# Fitting a Minibinder to a Hydroxymethyltransferase

The target was 3-methyl-2-oxobutanoate hydroxymethyltransferase from a bacterium of the order Pelagibacterales, possibly a single domain of the enzyme. The binder had 67 residues.

Target sequence: MIKQVNYLIKNKIPVMGHLGVLPQTVKGKFKSKGKTDHEKRTLINDAILLQNSGVFAIVLECIKTSTAKKITEILKIPTIGIGSSVNCDGQVLVTDDLIGLNETKIKFVKKFVNVKRYIKSGLKKFSEDVKLKKYPSKKYSY

Starting binder: RDRRRSSRLFLPAAVFAFYKPDRFEQFAAPIREARRRGEFAFVSEGRVFRVTRLRDAIRILYRDFRQ

Modelled complex:
């Protein structure tokens, strides 16, 4: 992994890192004695390794707030939270989740607008106008 | 027809917003450089995803998060 990152950076391709859990399956199979402490140390070490490999930023996904805060404090490169901490340098959301197009019920997703509602209304209006022969009207005809 | 492009897993269209301009610039400057080349890479769990639509995937709205 690190050699592949180094190769890309040598070829002047910017590389963004990612740590945490992808939003598909169960969290960690880590069964350490202090599971929280072990996971925290692992994430911090991995963040440092990624920074030293030359990534320009790291996305922190669904990482415990205290750990995400610590990583952000240690790193010189920016961190970007998704489901992690207000203490990251920035935040990211998937656009379709953010605008309410998706029906996602993920805890950290806030819908800032309900675009799906407007889309459904527009599509319904179009269909009704076609059925009633109101569209196309003279205005929209040649 | 090979529509499967396993090496082309994009980040979905996403919005990034930063609290401070200096951290935003550290993020944005590499992206601006990559725009001339049309490419950046995303590394997760030992896998590399190359992204060819940088400007579509990176939108910076730090003004909205400055409160």
């Amino acid at each position: 992994m690190i050699k592949q990152v180094n190769y890309l950076i040598k070829n002047k391709i910017p590389v963004m890192g990612h740590l945490g859990v992808l939003p598909q399956t169960v969290k960690g199979k880590f069964k350490s004695k202090g599971k929280t402490d072990h996971e925290k140390r692992t994430l911090i070490n991995d963040a440092i390794l990624l920074q030293n490999s030359g990534v320009f930023a790291i996305v922190l996904e669904c990482i415990k707030t205290s750990t995400a805060k610590k990583i952000t404090e240690i790193l010189k490169i920016p961190t970007i939270g998704i489901g992690s901490s207000v203490n990251c340098d920035g935040q990211v959301l998937v656009t379709d989740d953010l605008i309410g197009l998706n029906e996602t019920k993920i805890k950290f997703v806030k819908k800032f607008v309900n675009v799906k509602r407007y889309i459904k209304s527009g599509l319904k209006k179009f269909s009704e106008d076609v059925k009633l022969k109101k569209y196309p009207s003279k205005k929209y005809s040649y | 027809r090979d529509r499967r492009r396993s090496s082309r897993l994009f980040l979905p269209a996403a919005v990034f917003a930063f609290y401070k301009p200096d951290r935003f610039e550290q993020f944005a400057a590499p992206i601006r450089e990559a725009r001339r080349r049309g490419e950046f890479a995303f590394v997760s769990e030992g896998r590399v995803f190359r992204v060819t639509r940088l400007r579509d995937a990176i939108r910076i709205l730090y003004r909205d998060f400055r409160q």

The site centred on two stretches of target strand. The binder's first strand paired with the one around Q91 and L93, and its second with the one around M16 and H18. Between them, the binder's first helix lay across target F56, P78 and I80, near the acidic D89.

All structures and outcomes here were computed from models of the interface, not measured. Each step changed binder residues in the baseline, the best design up to that point.

## Step 1: Q26E/F42W/E45F

Predicted binding strength for Q26E/F42W/E45F was far lower than for the baseline. In the helix, E26 lost the hydrogen bond to the backbone of target K76, as glutamate lacks glutamine's donor group. W42, on the second strand, added contact with target V59 and a hydrogen bond to H18, while loop residue F45 reached target G20 and L22. These gains evidently did not compensate.

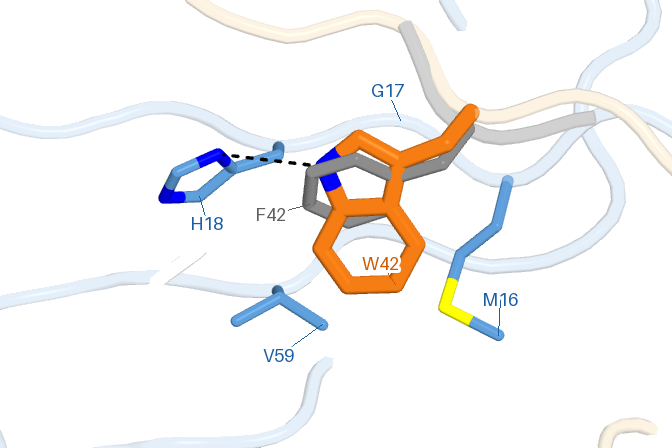
F42W beside target M16, H18 and V59, with the old side chain gray, the new one orange and target residues blue. Dashes in these pictures mark polar contacts in a single prediction; the text follows the consensus of the predictions, so the two can differ.

## Step 2: Y19K/F27R/V43H/S44H

The Y19K/F27R/V43H/S44H mutant was expected to bind far less avidly than the baseline, and no reliable pose emerged. Y19 had lain along the target's V86–Q91 segment, F27 against target F56 and I80, V43 against target V5 and V15, and S44 at target H18. Charged or polar groups on the nonpolar patches at binder positions 27 and 43 were plausible culprits.

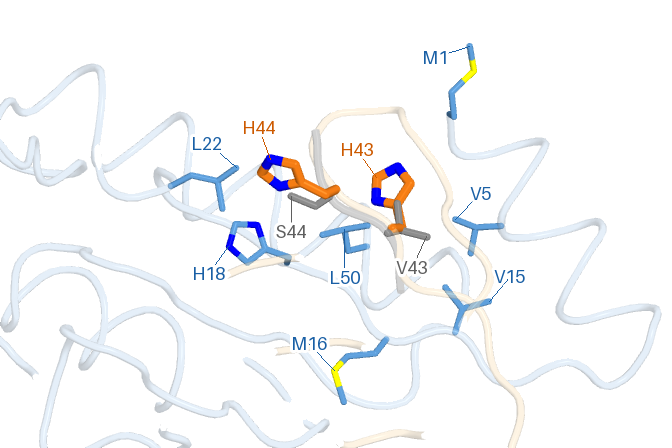
V43H and S44H near target V5, V15, M16 and H18.

## Step 3: I31M/R32A/T52R

I31M/R32A/T52R made no appreciable difference to modelled binding, so the baseline stood. In the helix, methionine rested on target F56 as isoleucine had, one nonpolar side chain standing in for another. Binder positions 32 and 52 had no stable contact before or after.

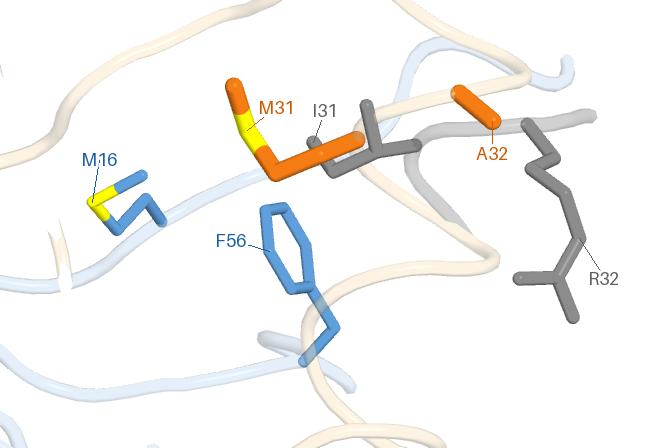
I31M and R32A with target M16 and F56.

## Step 4: A17Q/Y19F/P30H/R47G

Applied to this binder, A17Q/Y19F/P30H/R47G was predicted to be detrimental. Without the tyrosine hydroxyl, loop residue F19 kept only its backbone bond to target D89, losing hydrogen bonds to V86 and Q91 and the surrounding packing. That was the likeliest cost: Q17 still paired with target Q91, H30 still met target F56, and position 47 remained uninvolved.

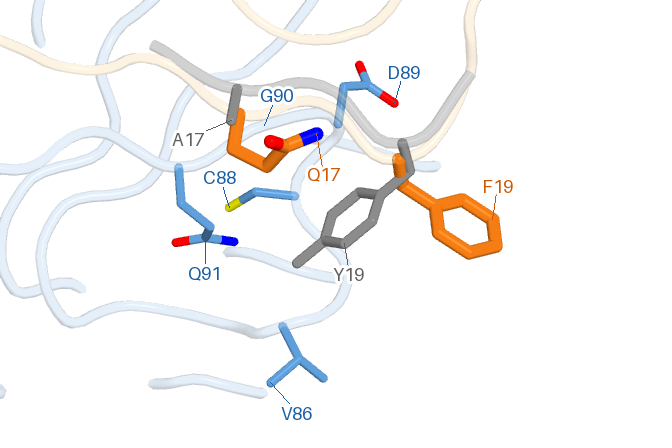
Y19F and A17Q beside target V86, D89 and Q91.

## Step 5: V15R/R23Y/F27L/F40I

According to the structural model, V15R/R23Y/F27L/F40I decreased binding sharply, leaving no trustworthy pose. It removed the salt bridge from R23 to target D89, along with the aromatic rings that had covered target F56 and I80 (F27) and target P14 and M16 (F40). It also put a charge where V15 had met target L98. Any of these could have contributed.

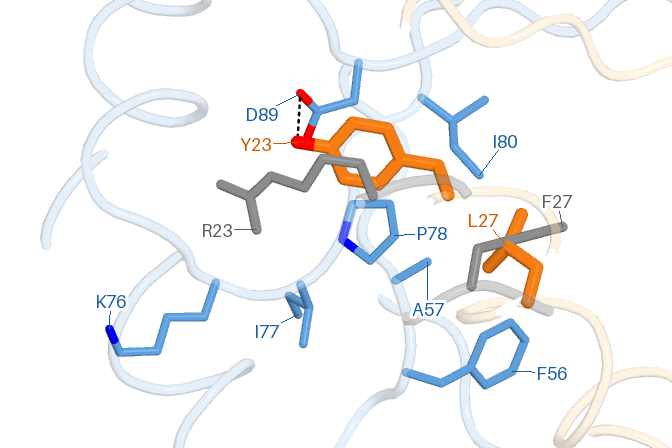
R23Y and F27L with target F56, P78, I80 and D89.

## Step 6: F18V/R23Y/F27L/F40M

Computed binding strength for F18V/R23Y/F27L/F40M fell below the baseline's. V18, on the first strand, no longer reached target I80, D89 or G90. Y23 lay against target P78 and D89, but without arginine's salt bridge or its bonds to the L75 and K76 backbone. L27 traded target I80 for P78, and M40 traded target P14 for F56. Uncovering I80 from two sides probably added to the polar losses.

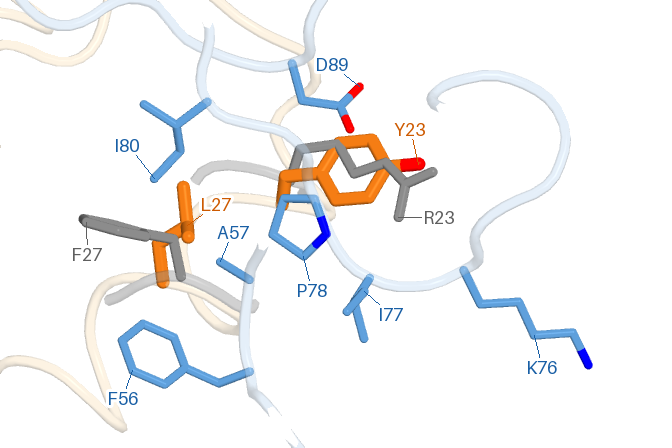
R23Y and F27L near target F56, K76, P78, I80 and D89.

## Step 7: A13I/F18L/R23M

The A13I/F18L/R23M mutant was expected to bind less avidly than the baseline. I13 preserved the backbone bonds to target T95, whereas L18 touched only target I80, giving up D89 and G90. M23 packed against target P78 and D89 but formed none of arginine's polar bonds, suggesting that length alone could not replace the charged tip.

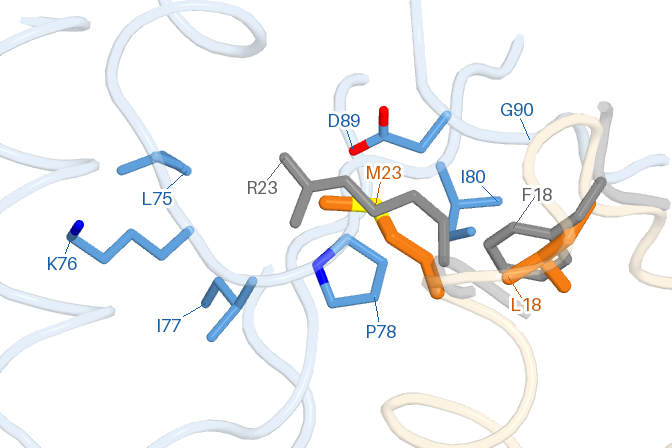
R23M and F18L with target P78, I80, D89 and G90.

## Step 8: R5S/V15T/F40L

R5S/V15T/F40L improved modelled binding and became the baseline. Threonine, shaped much like valine, kept the first strand's pairing with target L93 and its contact with L98, while adding backbone and side-chain hydrogen bonds to T95. L40, on the second strand, held target P14 and exchanged M16 for F56. Position 5 made no steady contact either way.

Binder A14 and Y19 lost backbone bonds to target T95 and D89, respectively. The new hydroxyl offered a plausible explanation for the gain, though it was never tested alone.

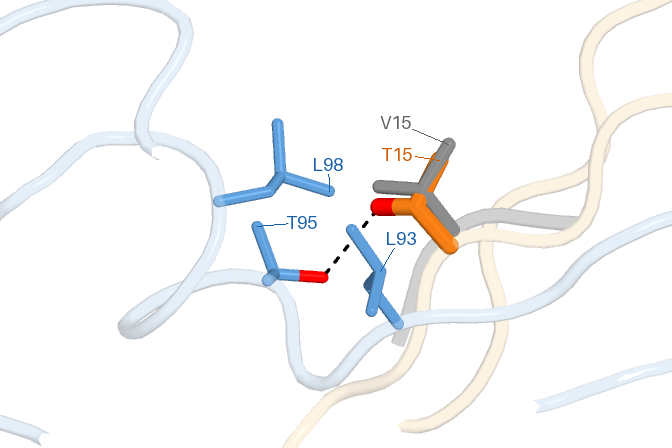
V15T beside target L93, T95 and L98.

## Step 9: A13M/F16V/R37Y

A13M/F16V/R37Y was predicted to be detrimental to binding. F16, on the first strand, had spanned target M16, I80 and V92; the smaller valine reached only V92, probably leaving that nonpolar surface underfilled. Y37 lost arginine's bonds to the backbone of target N11 and K12, while M13 kept those to target T95.

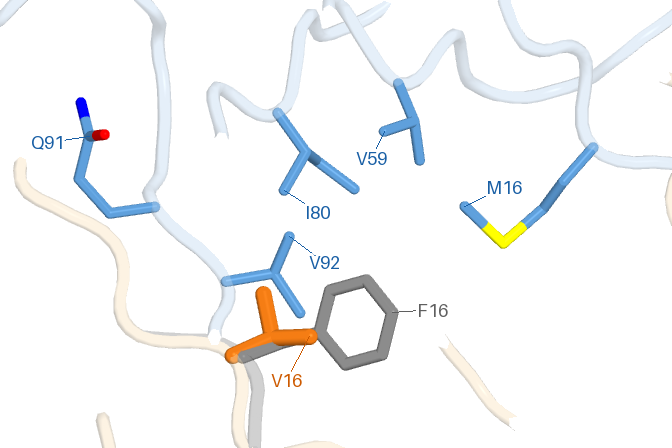
F16V with target M16, I80 and V92.

## Step 10: E39K/L40F/F42Y/R50N

In the model, E39K/L40F/F42Y/R50N greatly decreased binding. K39 left target I13, F40 shifted from target P14 to M16 while retaining F56, and binder R37 lost its bond to target N11. Y42 kept its predecessor's contacts with target M16 and H18, and position 50 had only grazed the target. These modest differences did not explain so large a drop.

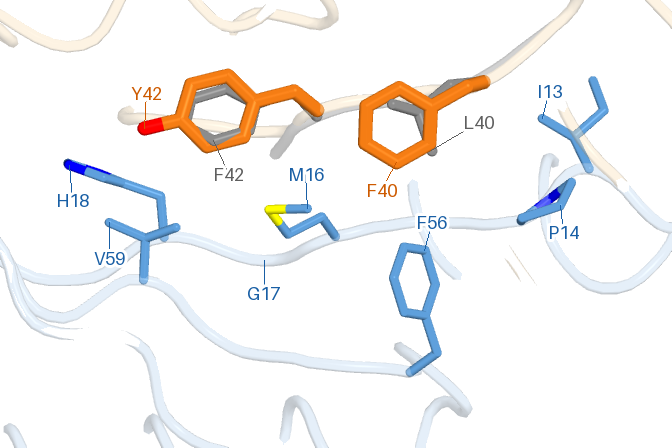
F42Y and L40F near target P14, M16, H18 and F56.

## Step 11: F18M/L40F/F42L

Predicted binding strength for F18M/L40F/F42L was lower than for the baseline. M18 retained contact with target I80, D89 and G90, but F40 exchanged target F56 for M16, and L42 lost target H18. The unchanged binder F16 also lost target M16 and I80, hinting that these nonpolar side chains fitted as a group.

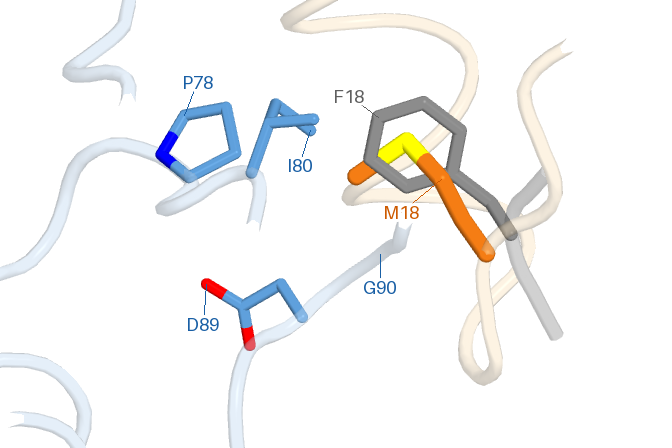
F18M beside target I80, D89 and G90.

## Step 12: P12S/A14L/Y19R/P30Q

The P12S/A14L/Y19R/P30Q mutant was expected to bind more avidly than the baseline, and was carried forward. Y19 had by then only brushed the target. R19 hydrogen-bonded to the backbone of target V86, N87 and C88, an arrangement suited to arginine's several donors, and restored the backbone bond to D89. L14 packed against target V92 and V94, which alanine had scarcely reached. S12 and Q30 kept the contacts with target V94 and F56, respectively.

Binder R8 also gained a salt bridge to target D97, while L9 and F10 settled on target V92 and H18; binder A41 and F42 each lost some packing. No single change could be credited.

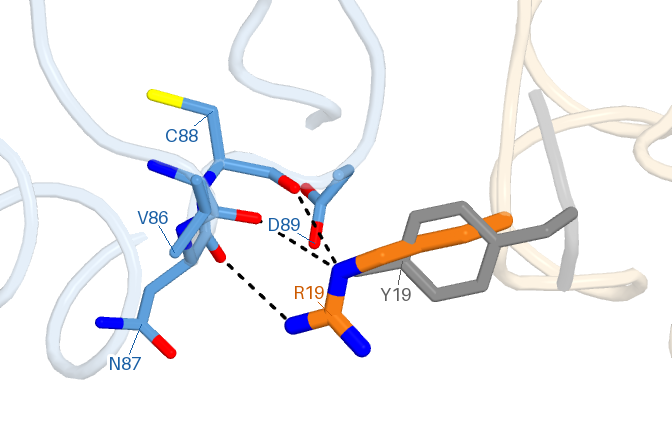
Y19R beside target V86, N87, C88 and D89.

## Step 13: L14Y/R19I/R23I/F27K

L14Y/R19I/R23I/F27K severely impaired modelled binding, and no dependable pose was found. Isoleucine could supply none of the side-chain bonds that the two arginines had made around target D89. Lysine brought a charge to where F27 had covered target M16, F56, A57 and I80, and tyrosine added bulk beside target V92 and V94. The mismatches probably compounded one another.

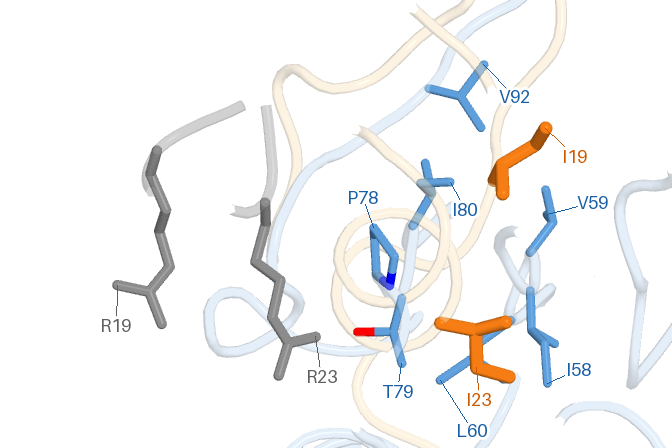
R23I and R19I, laid onto the earlier design's pose, near target P78, T79 and I80.

## Step 14: S7R/F27A/S44D

S7R/F27A/S44D was predicted to be highly detrimental. A27 touched only target P78, vacating the patch that phenylalanine had filled. Binder F18 and K20 also lost their hold on target D89. Since D44 preserved the hydrogen bond to target H18 and position 7 was peripheral, the missing ring was the likeliest cause.

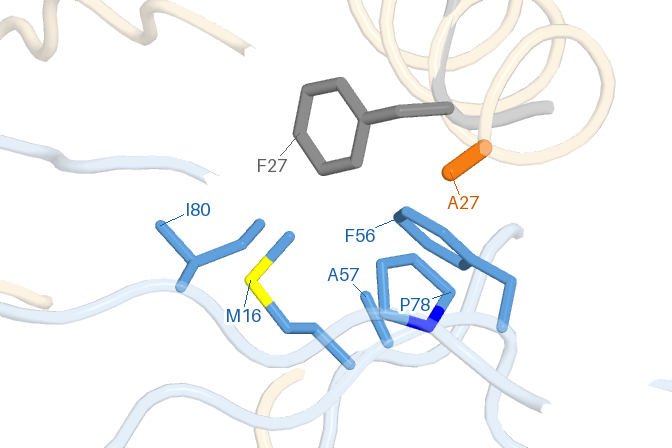
F27A with target M16, F56, A57, P78 and I80.

## Step 15: R23I/A34E/L40F/E45N

According to the model, R23I/A34E/L40F/E45N decreased binding steeply, and the pose shifted. I23 lost the salt bridge to target D89 and the bonds to the L75 and I77 backbone. E34 withdrew from the nonpolar target P14, F40 touched only target M16, and N45 remained marginal. Binder R8, L9 and F10 lost their contacts too, so the damage appeared to spread.

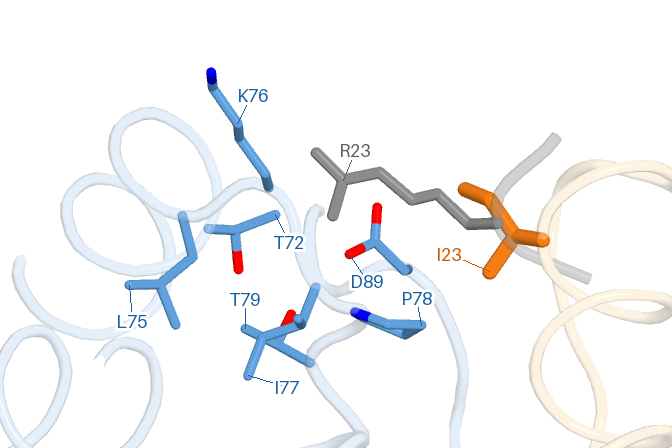
R23I near target L75, I77, P78 and D89.

## Step 16: A13P/R37L/V48I

Computed binding strength for A13P/R37L/V48I was about level with the baseline, which was retained. P13 kept the bonds to target T95, presumably through its carbonyl, since proline has no backbone NH. I48 met target Q4 and L8 as valine had. L37 lost the bonds to target N11 and K12, suggesting that these were dispensable and that F16V had mattered more in step 9.

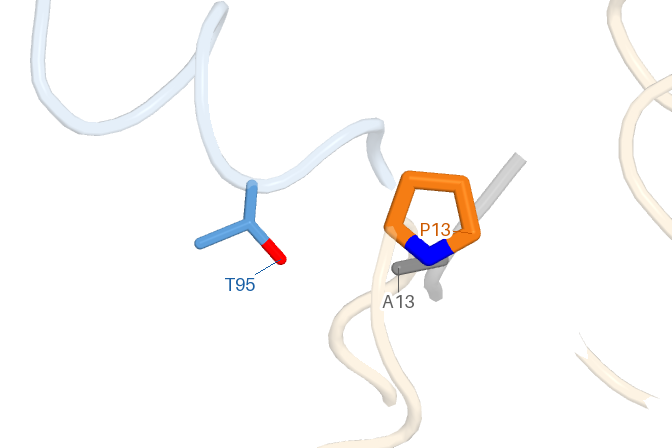
A13P beside target T95.

## Step 17: D2E/K20F/Q26N/F27M

The D2E/K20F/Q26N/F27M mutant was expected to bind less avidly than the baseline. F20 gave up lysine's salt bridge to target D89, and the shorter N26 missed target K76 and P78. M27 touched target F56 and P78 but not M16, A57 or I80, so a flexible chain seemed a poor substitute for the ring. Position 2 contributed little either way.

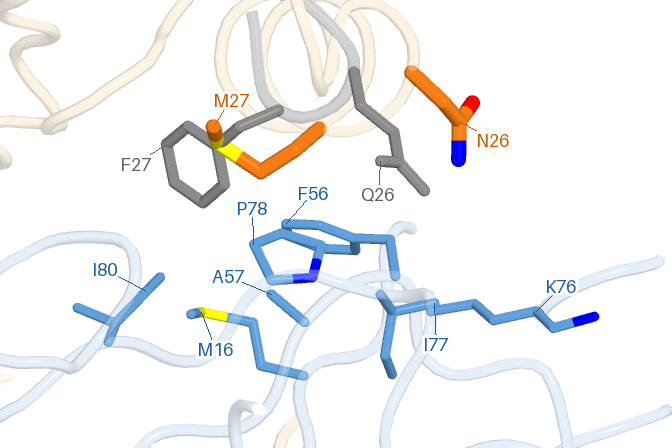
F27M and Q26N with target F56, K76, P78 and I80.

## Step 18: R23F/Q26M/Q30N/F42N

R23F/Q26M/Q30N/F42N strongly impaired modelled binding. F23 and M26 still lay on target P78, but their polar bonds to the neighbouring backbone vanished, as did the salt bridge to D89. N30 stayed on target F56, while N42 exchanged packing on target M16 for a bond to H18. Nonpolar contact apparently could not replace the helix's polar anchors.

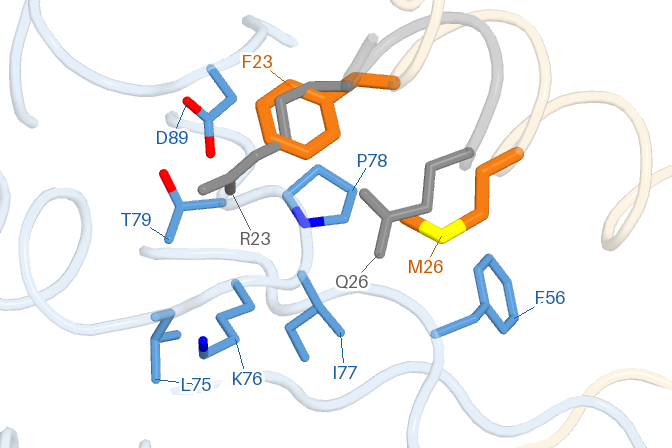
R23F and Q26M near target K76, P78 and D89.

## The final design and the target's preferences

The best design came from step 12 and carried R5S/P12S/A14L/V15T/Y19R/P30Q/F40L. It was predicted to bind far better than the start, with a confidently modelled interface.

Final binder: RDRRSSSRLFLSALTFAFRKPDRFEQFAAQIREARRRGELAFVSEGRVFRVTRLRDAIRILYRDFRQ

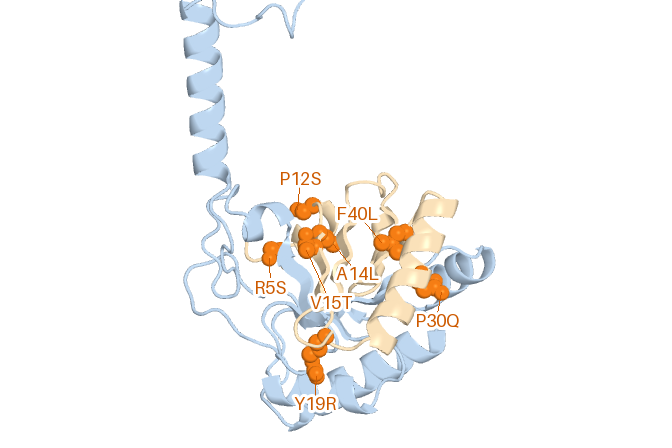
The final complex, with the target pale blue, the binder pale orange and side chains that differ from the start as orange spheres.

Because changes came in groups, preferences at single positions remained inferences. The predictions favored two paired strands, with binder positions 13, 15, 17, 41 and 43 bonding to target backbone, around a nonpolar core. Phenylalanines at binder positions 16, 18, 27 and 42 covered target M16, F56 and I80. Leucine suited position 14, against target V92 and V94, and position 40, against target P14 and F56.

At the rim, the predictions favored hydrogen-bond donors: T15 for target T95, Q26 for the target K76 backbone, and R19, K20 and R23 around target D89. Binder positions 13, 31, 37 and 48 tolerated some substitution. The changes to avoid were replacing the core rings, burying charge against the nonpolar surface, and removing R23, since every variant without it was predicted to bind less well.